The starting design is a 113-residue nanobody that sits against a helical face of its target, an AH domain-containing protein from Euteleostomi, using all three CDR loops and part of its framework.

Target: MSHNALCFELAMGLECTRQIISEKLGRGSRTVDLELEAQIDILRDNKKKYENILKLAQTLATQLFQMVHTQKQLGDAFADLSLKSLELHEEFGYNADTQKLLAKNGETLLGAINFFIASVNTLVNKTIEDTLMTVKQYENARIEYDAYRTDLEELNLGPRDANTLPKIEQSQHLFQIHKEKYDKMRSDVSVKLKFLEENKVKFFLAF

Starting nanobody: EVQLVESGGGVVQPGGSLRLSCVASRIDFNTYYMAWYRQTPGNQRDWLATIFLNDPTVYADSVKGRFTVSRDNAKNTVYLQMNSLRPEDTALYYCRDYLNDYWGQGTLVTVSS

Modelled complex:
Amino acid sequence: MSHNALCFELAMGLECTRQIISEKLGRGSRTVDLELEAQIDILRDNKKKYENILKLAQTLATQLFQMVHTQKQLGDAFADLSLKSLELHEEFGYNADTQKLLAKNGETLLGAINFFIASVNTLVNKTIEDTLMTVKQYENARIEYDAYRTDLEELNLGPRDANTLPKIEQSQHLFQIHKEKYDKMRSDVSVKLKFLEENKVKFFLAF
Amino acid sequence: EVQLVESGGGVVQPGGSLRLSCVASRIDFNTYYMAWYRQTPGNQRDWLATIFLNDPTVYADSVKGRFTVSRDNAKNTVYLQMNSLRPEDTALYYCRDYLNDYWGQGTLVTVSS
Repeated sequence: MSHNALCFELAMGLECTRQIISEKLGRGSRTVDLELEAQIDILRDNKKKYENILKLAQTLATQLFQMVHTQKQLGDAFADLSLKSLELHEEFGYNADTQKLLAKNGETLLGAINFFIASVNTLVNKTIEDTLMTVKQYENARIEYDAYRTDLEELNLGPRDANTLPKIEQSQHLFQIHKEKYDKMRSDVSVKLKFLEENKVKFFLAF
Repeated sequence: EVQLVESGGGVVQPGGSLRLSCVASRIDFNTYYMAWYRQTPGNQRDWLATIFLNDPTVYADSVKGRFTVSRDNAKNTVYLQMNSLRPEDTALYYCRDYLNDYWGQGTLVTVSS
């Protein structure tokens, strides 16, 4: 790495830090895609709602499991009484059979709710989480792009002579690199958000 | 075919602890509802604990507070940590894949003074 290249990279590192601080103070120029950023906010909100659905569905499954277990115990108790009573043999036997049937139906429902829980878990903890990781990369790429854009804009307002032209040319090159990176990350987020929107029904009808 | 293998049984004094393991043989280990049971001679298998997807757990009243079920999906293994063991905990212990109705062969736990 040449001396000039090292110095330029260190200065751009400071510019990224300055860009972050300036934006937090409400002073820095910030590139904005309002539609994409609104969609990202909706995704974050929906993730919280889907996490609550997942928690409630899991609570329902544990309660149904315990209900099925109690129904089996009740059925067994009636079956035992049926074996010990001539007078109520048929009545206790009928109640035993009824509880066994209800428990069997409950086990089928447990299987169905568990399949739904697995589908929503994949959506929340795999697919949406993957998209949010890409959003973080996009946000970092935006900060870098804005820092290099601001630096180039400042150089273009200054003198253009033999001392400054090499700096301007290198800043133009780095700006283009980071513009392409930003555009790619912005596109990647947009594609992933579109995938989630087009496929949201499948995640909730995975029975 | 799923094969469930329990291990970790043995002889322990009252008040002692044991940790049982249940290892599943398939790489797509279907651990959504894994349960532990125990059986004494002449009796039905008694349900003890169940672990669900993302690790919620339920326990029978007889073991609540003393036994803890957990799992490690990377190892296809479900655990039963048994603390404050009593002579009445002496039994053959089984794991079960509840939804598919697969059972292990069991591991013997003896609690004696």

All structures here are computational predictions, and the outcomes are calculated from their interfaces rather than measured. Numbering runs sequentially along each chain and follows no antibody scheme.

The binder's Trp47, Thr50, Phe52, Val58 and Tyr98 gather around target Phe65, while its Tyr32, Tyr33 and Leu99 meet target Asn114. Each candidate is built on the best design so far, the incumbent, and compared with it.

The first candidate has threonine in place of Asn54, a CDR2 residue that hydrogen-bonds to target Asn121. The change is predicted to hurt binding severely. No reliable pose emerges, so loss of that bond is only a possible cause.

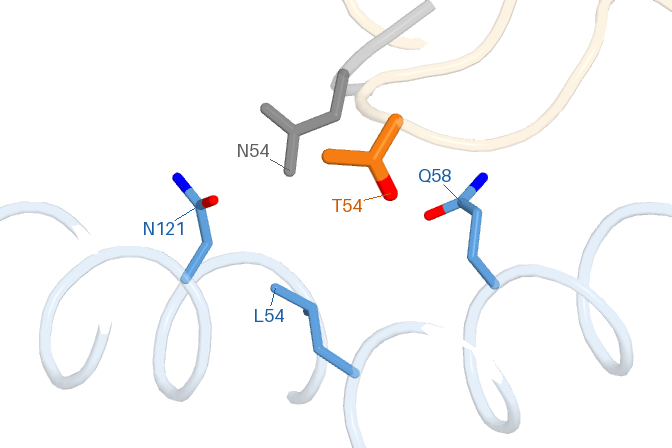
Threonine (orange) in place of Asn54 (gray), laid onto the earlier pose, with target Leu54, Gln58 and Asn121 (blue). Only one of the repeated predictions is pictured each time, with dashes for its possible hydrogen bonds; the discussion ignores those that don't recur across predictions.

The next has valine in place of Pro56, which grazes target Thr62 from CDR2. This variant is modelled as a worse binder than the incumbent. Its placement is uncertain, and contacts offer no explanation.

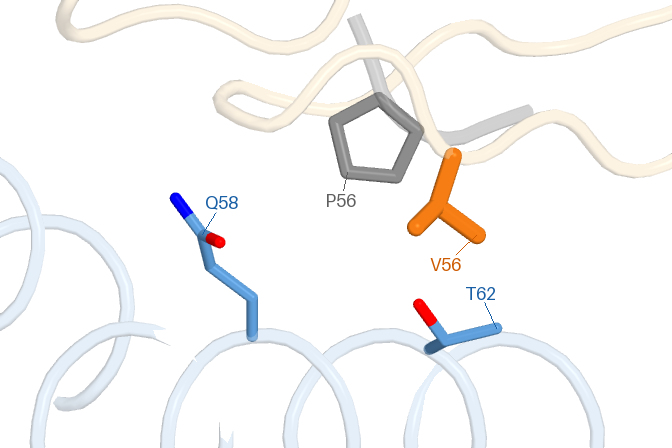
Valine in place of Pro56, with target Gln58 and Thr62.

Another combines glycine in place of Asp55, proline in place of Val58 and glutamate in place of Tyr98. Asp55 has no lasting contact, and Val58 rests on target Phe65 and Gln66. Tyr98, in CDR3, lies against target Phe65 and Glu107 and hydrogen-bonds to Lys72 and Glu107. Together the changes are expected to make the binder far inferior to the incumbent. No dependable pose results. Glutamate might be repelled by target Glu107, but its effect is not isolated.

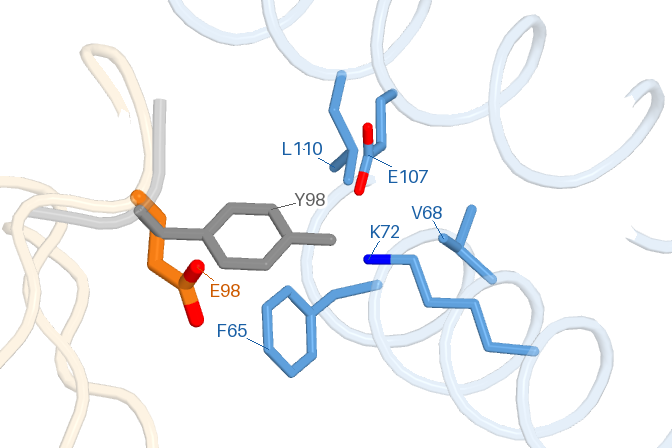
Glutamate in place of Tyr98, laid onto the earlier pose, with target Phe65, Lys72 and Glu107.

Next come isoleucine in place of Tyr33, threonine in place of Asn54 and leucine in place of Val58. Tyr33, in CDR1, touches target Leu110 and Asn114; Asn54 bonds to target Asn121; Val58 meets target Phe65 and Gln66. Predicted engagement of the target intensifies, and this candidate becomes the incumbent.

Ile33 keeps its predecessor's partners, Thr54 bonds to target Gln58, and the longer Leu58 also reaches target Thr62. The binder's Phe52 and Tyr98 gain target Ala61 and Leu110 respectively, its Thr31 backbone bonds to target Asn114, and its Tyr32 eases away from target Asn114 and Ala118. The interface seems to settle differently, perhaps accommodating the threonine that was costly alone, but no single change can be credited.

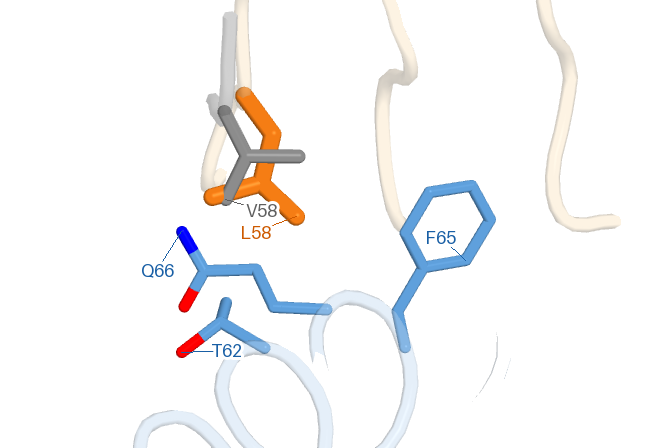
Leucine in place of Val58, with target Thr62, Phe65 and Gln66.

The following candidate has phenylalanine in place of Ile33, leucine in place of Phe52 and asparagine in place of Thr54. On the target, Ile33 touches Leu110 and Asn114, Phe52 covers Ala61, Thr62 and Phe65, and Thr54 bonds to Gln58. The model says this combination weakens the interface. Phe33 trades target Asn114 for Phe65, Leu52 misses Phe65, and Asn54 makes only glancing contacts. Binder Leu53 gains a backbone bond to target Gln58, while Thr31 loses its own to Asn114. Losing the ring at 52 may contribute, though the effects are entangled.

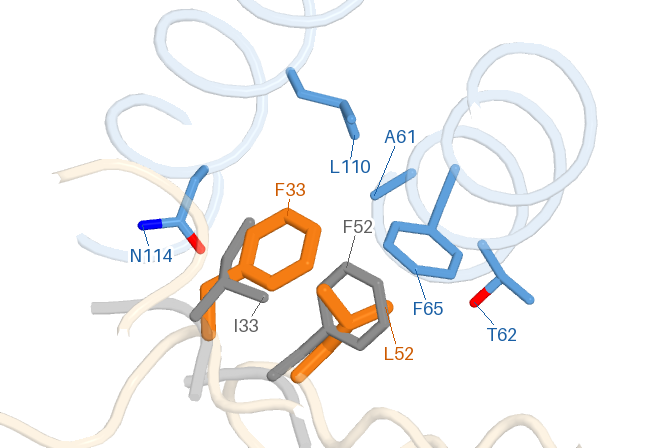
Leucine in place of Phe52 and phenylalanine in place of Ile33, with target Thr62, Phe65 and Leu110.

Now consider methionine in place of Phe52, phenylalanine in place of Tyr98 and serine in place of Leu99. Both original rings touch target Phe65, Tyr98 also bonds to target Lys72 and Glu107, and Leu99 lies over target Gly111. Were the binder to take on all three, the predicted result would be a large loss of binding. The complex cannot be placed with confidence; thinner hydrophobic packing is one plausible reason.

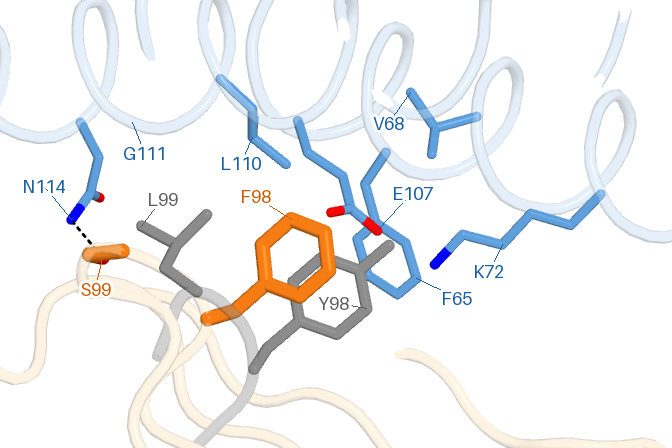
Phenylalanine in place of Tyr98 and serine in place of Leu99, with target Phe65, Lys72, Glu107 and Gly111.

Arginine in place of Tyr98 alters the residue that lies against target Phe65, Glu107 and Leu110 and bonds to Lys72 and Glu107. The change is computed to hurt binding greatly, leaving no trustworthy pose. A flexible cation probably suits this spot poorly, since target Lys72 already has binder Arg96 nearby.

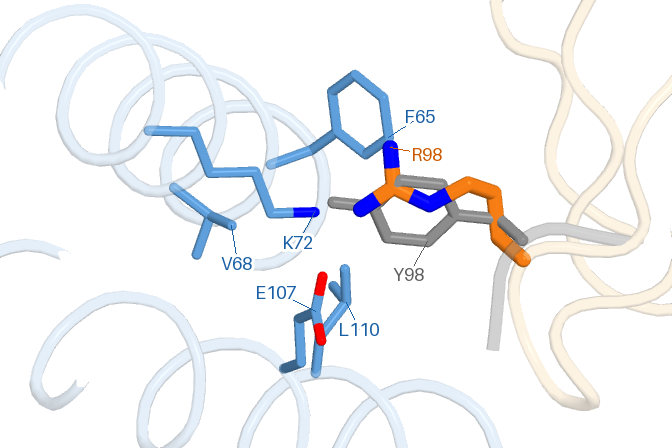
Arginine in place of Tyr98, laid onto the earlier pose, with target Phe65, Lys72 and Glu107.

In CDR1, a candidate has leucine in place of Tyr32, which now only brushes target Asn114. This variant is predicted to be a better binder than the incumbent and replaces it. Leu32 makes no consistent target contact, so the contacts do not explain the gain.

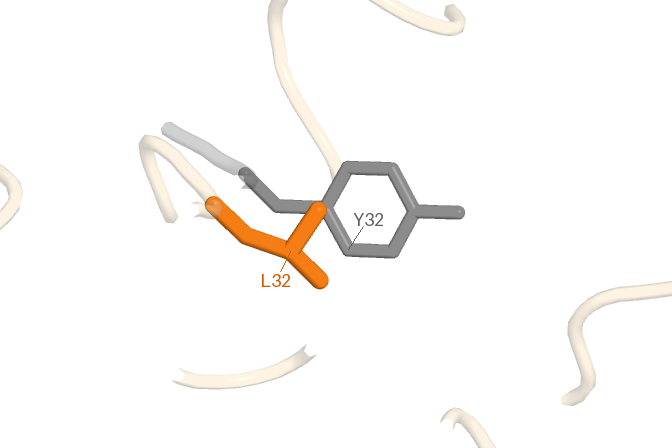
Leucine in place of Tyr32, with no target residue close enough to draw.

Leucine in place of Tyr98 puts an aliphatic side chain where the tyrosine meets target Phe65, Lys72, Glu107 and Leu110. This is expected to make the binder inferior to the incumbent. Leu98 retains only Phe65, and binder Thr54 loses a contact with target Asn121. Both of the tyrosine's hydrogen bonds vanish, and leucine is probably too short to cover the patch.

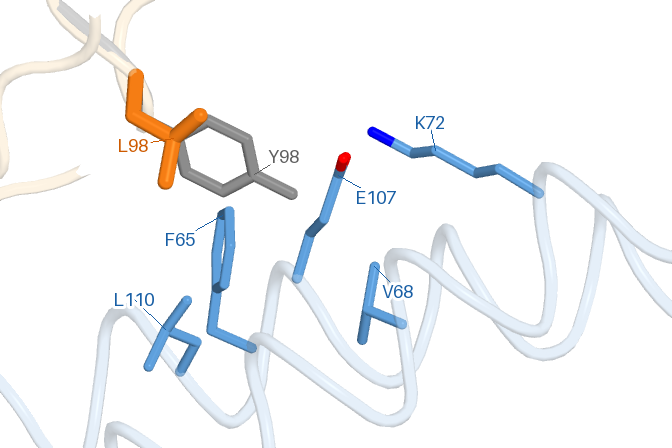
Leucine in place of Tyr98, with target Phe65, Glu107 and Leu110.

Another candidate joins tyrosine in place of Phe52, tyrosine in place of Pro56 and leucine in place of Tyr98. Phe52 covers target Ala61, Thr62 and Phe65, Pro56 skims target Gln58 and Thr62, and Tyr98 spans the patch just described. Modelled engagement wanes sharply, and no convincing pose is found. Extra bulk in CDR2 may compound the cost of Leu98.

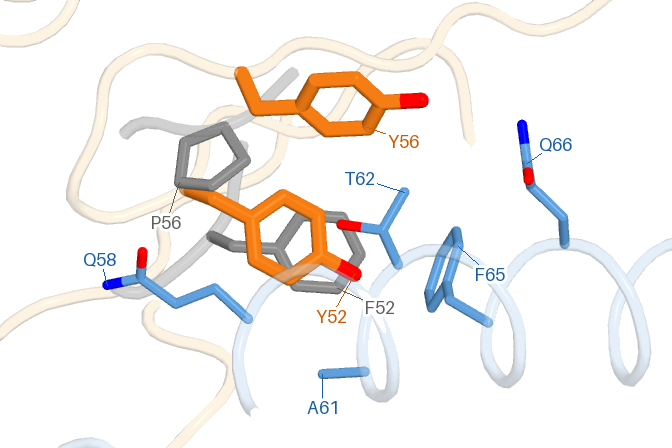
Tyrosines in place of Phe52 and Pro56, with target Gln58, Ala61, Thr62 and Phe65.

Valine in place of Thr31 changes a CDR1 residue whose backbone bonds to target Asn114. The model says this leaves the interface about as strong, and the incumbent stays. Val31 keeps the bond and touches target Ala118, while binder Pro56 settles against target Thr62. A main-chain bond presumably depends little on the side chain.

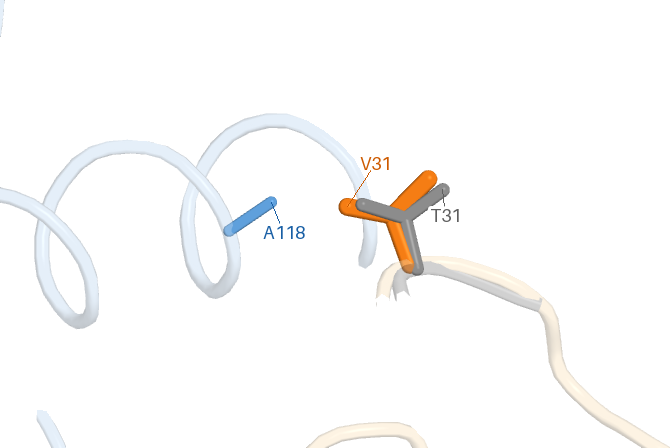
Valine in place of Thr31, with target Ala118.

Next is serine in place of Thr54, which bonds to target Gln58 and leans on Asn121. Were the binder to adopt it, predicted binding would hardly change, so threonine stays. Ser54 bonds to target Asn121 instead, and binder Leu53 gains contact there too. One hydrogen bond apparently substitutes for the other.

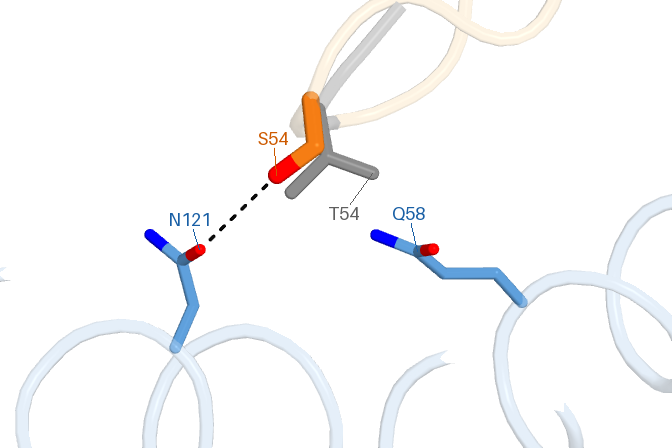
Serine in place of Thr54, with target Gln58 and Asn121.

A further candidate carries isoleucine in place of Thr31, leucine in place of Phe52 and glutamate in place of Tyr98. Thr31 bonds through its backbone to target Asn114, and both rings flank target Phe65. The changes are predicted to hurt binding badly. Without a reliable pose the cause is uncertain, though removing both rings and adding a charge is a likely one.

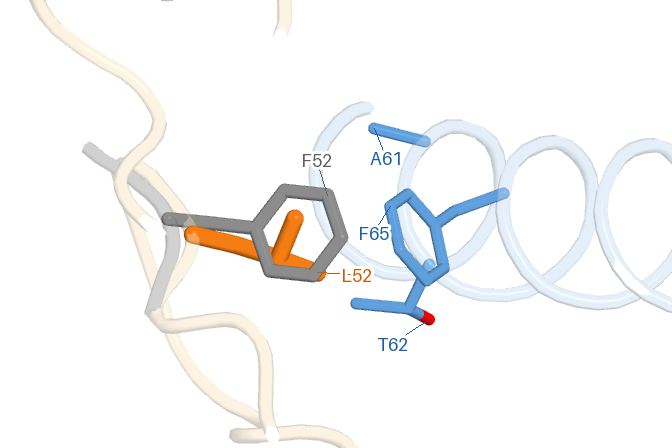
Leucine in place of Phe52, laid onto the earlier pose, with target Ala61, Thr62 and Phe65.

Asparagine in place of Thr31 puts an amide side chain on the residue bonded to target Asn114. The variant is computed to be about as good a binder as the incumbent, which is retained. Like valine, Asn31 preserves the backbone bond and touches target Ala118, suggesting a tolerant position.

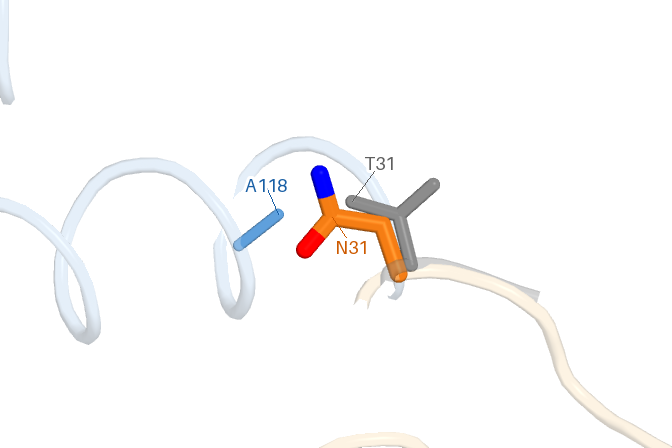
Asparagine in place of Thr31, with target Ala118.

Valine in place of Pro56 now appears on the current incumbent, where proline lightly touches target Gln58 and Thr62. It is expected to make the binder superior, and it is carried forward. Val56 and binder Phe52 both gain packing against target Gln58, and binder Leu53 takes over from Thr54 against target Asn121. The same change was unfavorable in the starting design, so its benefit probably depends on the changes adopted since.

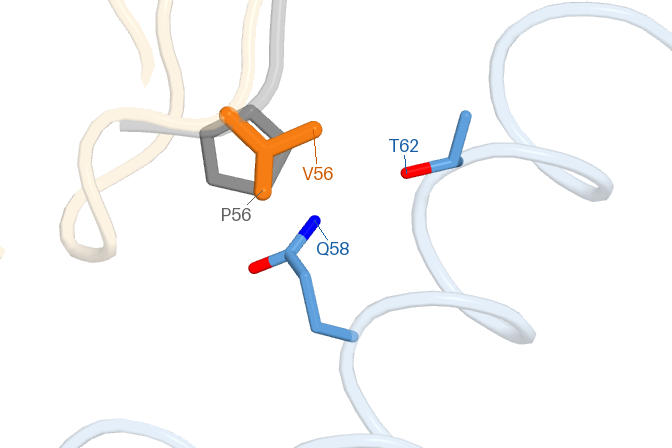
Valine in place of Pro56, with target Gln58 and Thr62.

Phenylalanine in place of Tyr98 keeps the ring and omits the hydroxyl of a residue bonded to target Lys72 and Glu107. Predicted engagement persists essentially unchanged, and tyrosine stays. Phe98 lacks both bonds yet still lies against target Phe65, Glu107 and Leu110. Set beside the leucine result, this suggests that the ring's coverage matters more than the hydrogen bonds.

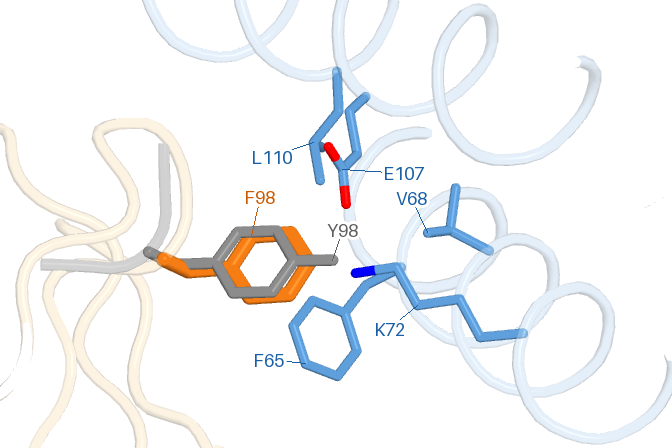
Phenylalanine in place of Tyr98, with target Phe65, Lys72, Glu107 and Leu110.

The best design overall carries Leu32, Ile33, Thr54, Val56 and Leu58. Its interface is modelled with confidence, and it is predicted to bind far better than the starting design.

Final nanobody: EVQLVESGGGVVQPGGSLRLSCVASRIDFNTLIMAWYRQTPGNQRDWLATIFLTDVTLYADSVKGRFTVSRDNAKNTVYLQMNSLRPEDTALYYCRDYLNDYWGQGTLVTVSS

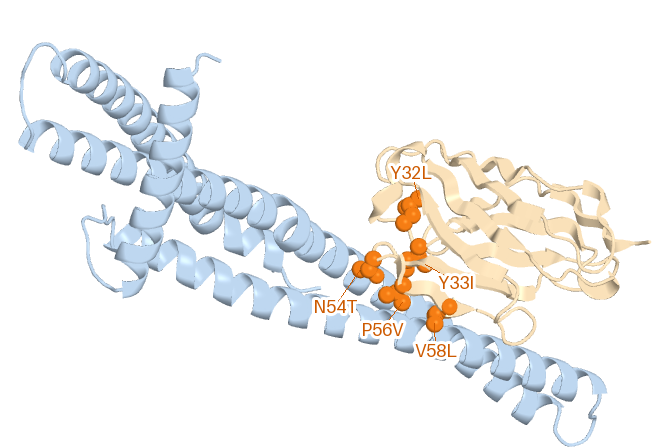
The whole final complex, with the target pale blue, the binder pale orange and the side chains that differ from the start as orange spheres.

Against this target, the predictions favor a largely hydrophobic enclosure of Phe65, built from binder Trp47, Thr50, Phe52, Leu58 and an aromatic ring at 98. Tyrosine or phenylalanine serves at 98, whereas leucine and arginine are best avoided. Glutamate there and replacements for Phe52 also look unfavorable, although they appear only alongside other changes.

Around that core, the predictions favor aliphatic residues at binder positions 33 and 99 against target Leu110 and Asn114, though neither position, nor Leu58, is tested alone. Binder position 31 tolerates several side chains while its backbone bonds to target Asn114, and position 32 does better with leucine than tyrosine. Near target Gln58 and Asn121, a small hydroxyl side chain at binder position 54 and valine at 56 suit the remodelled interface. Thr54 and Val56 each lower predicted binding when placed alone in the starting design, so they are best used together with the other adopted changes.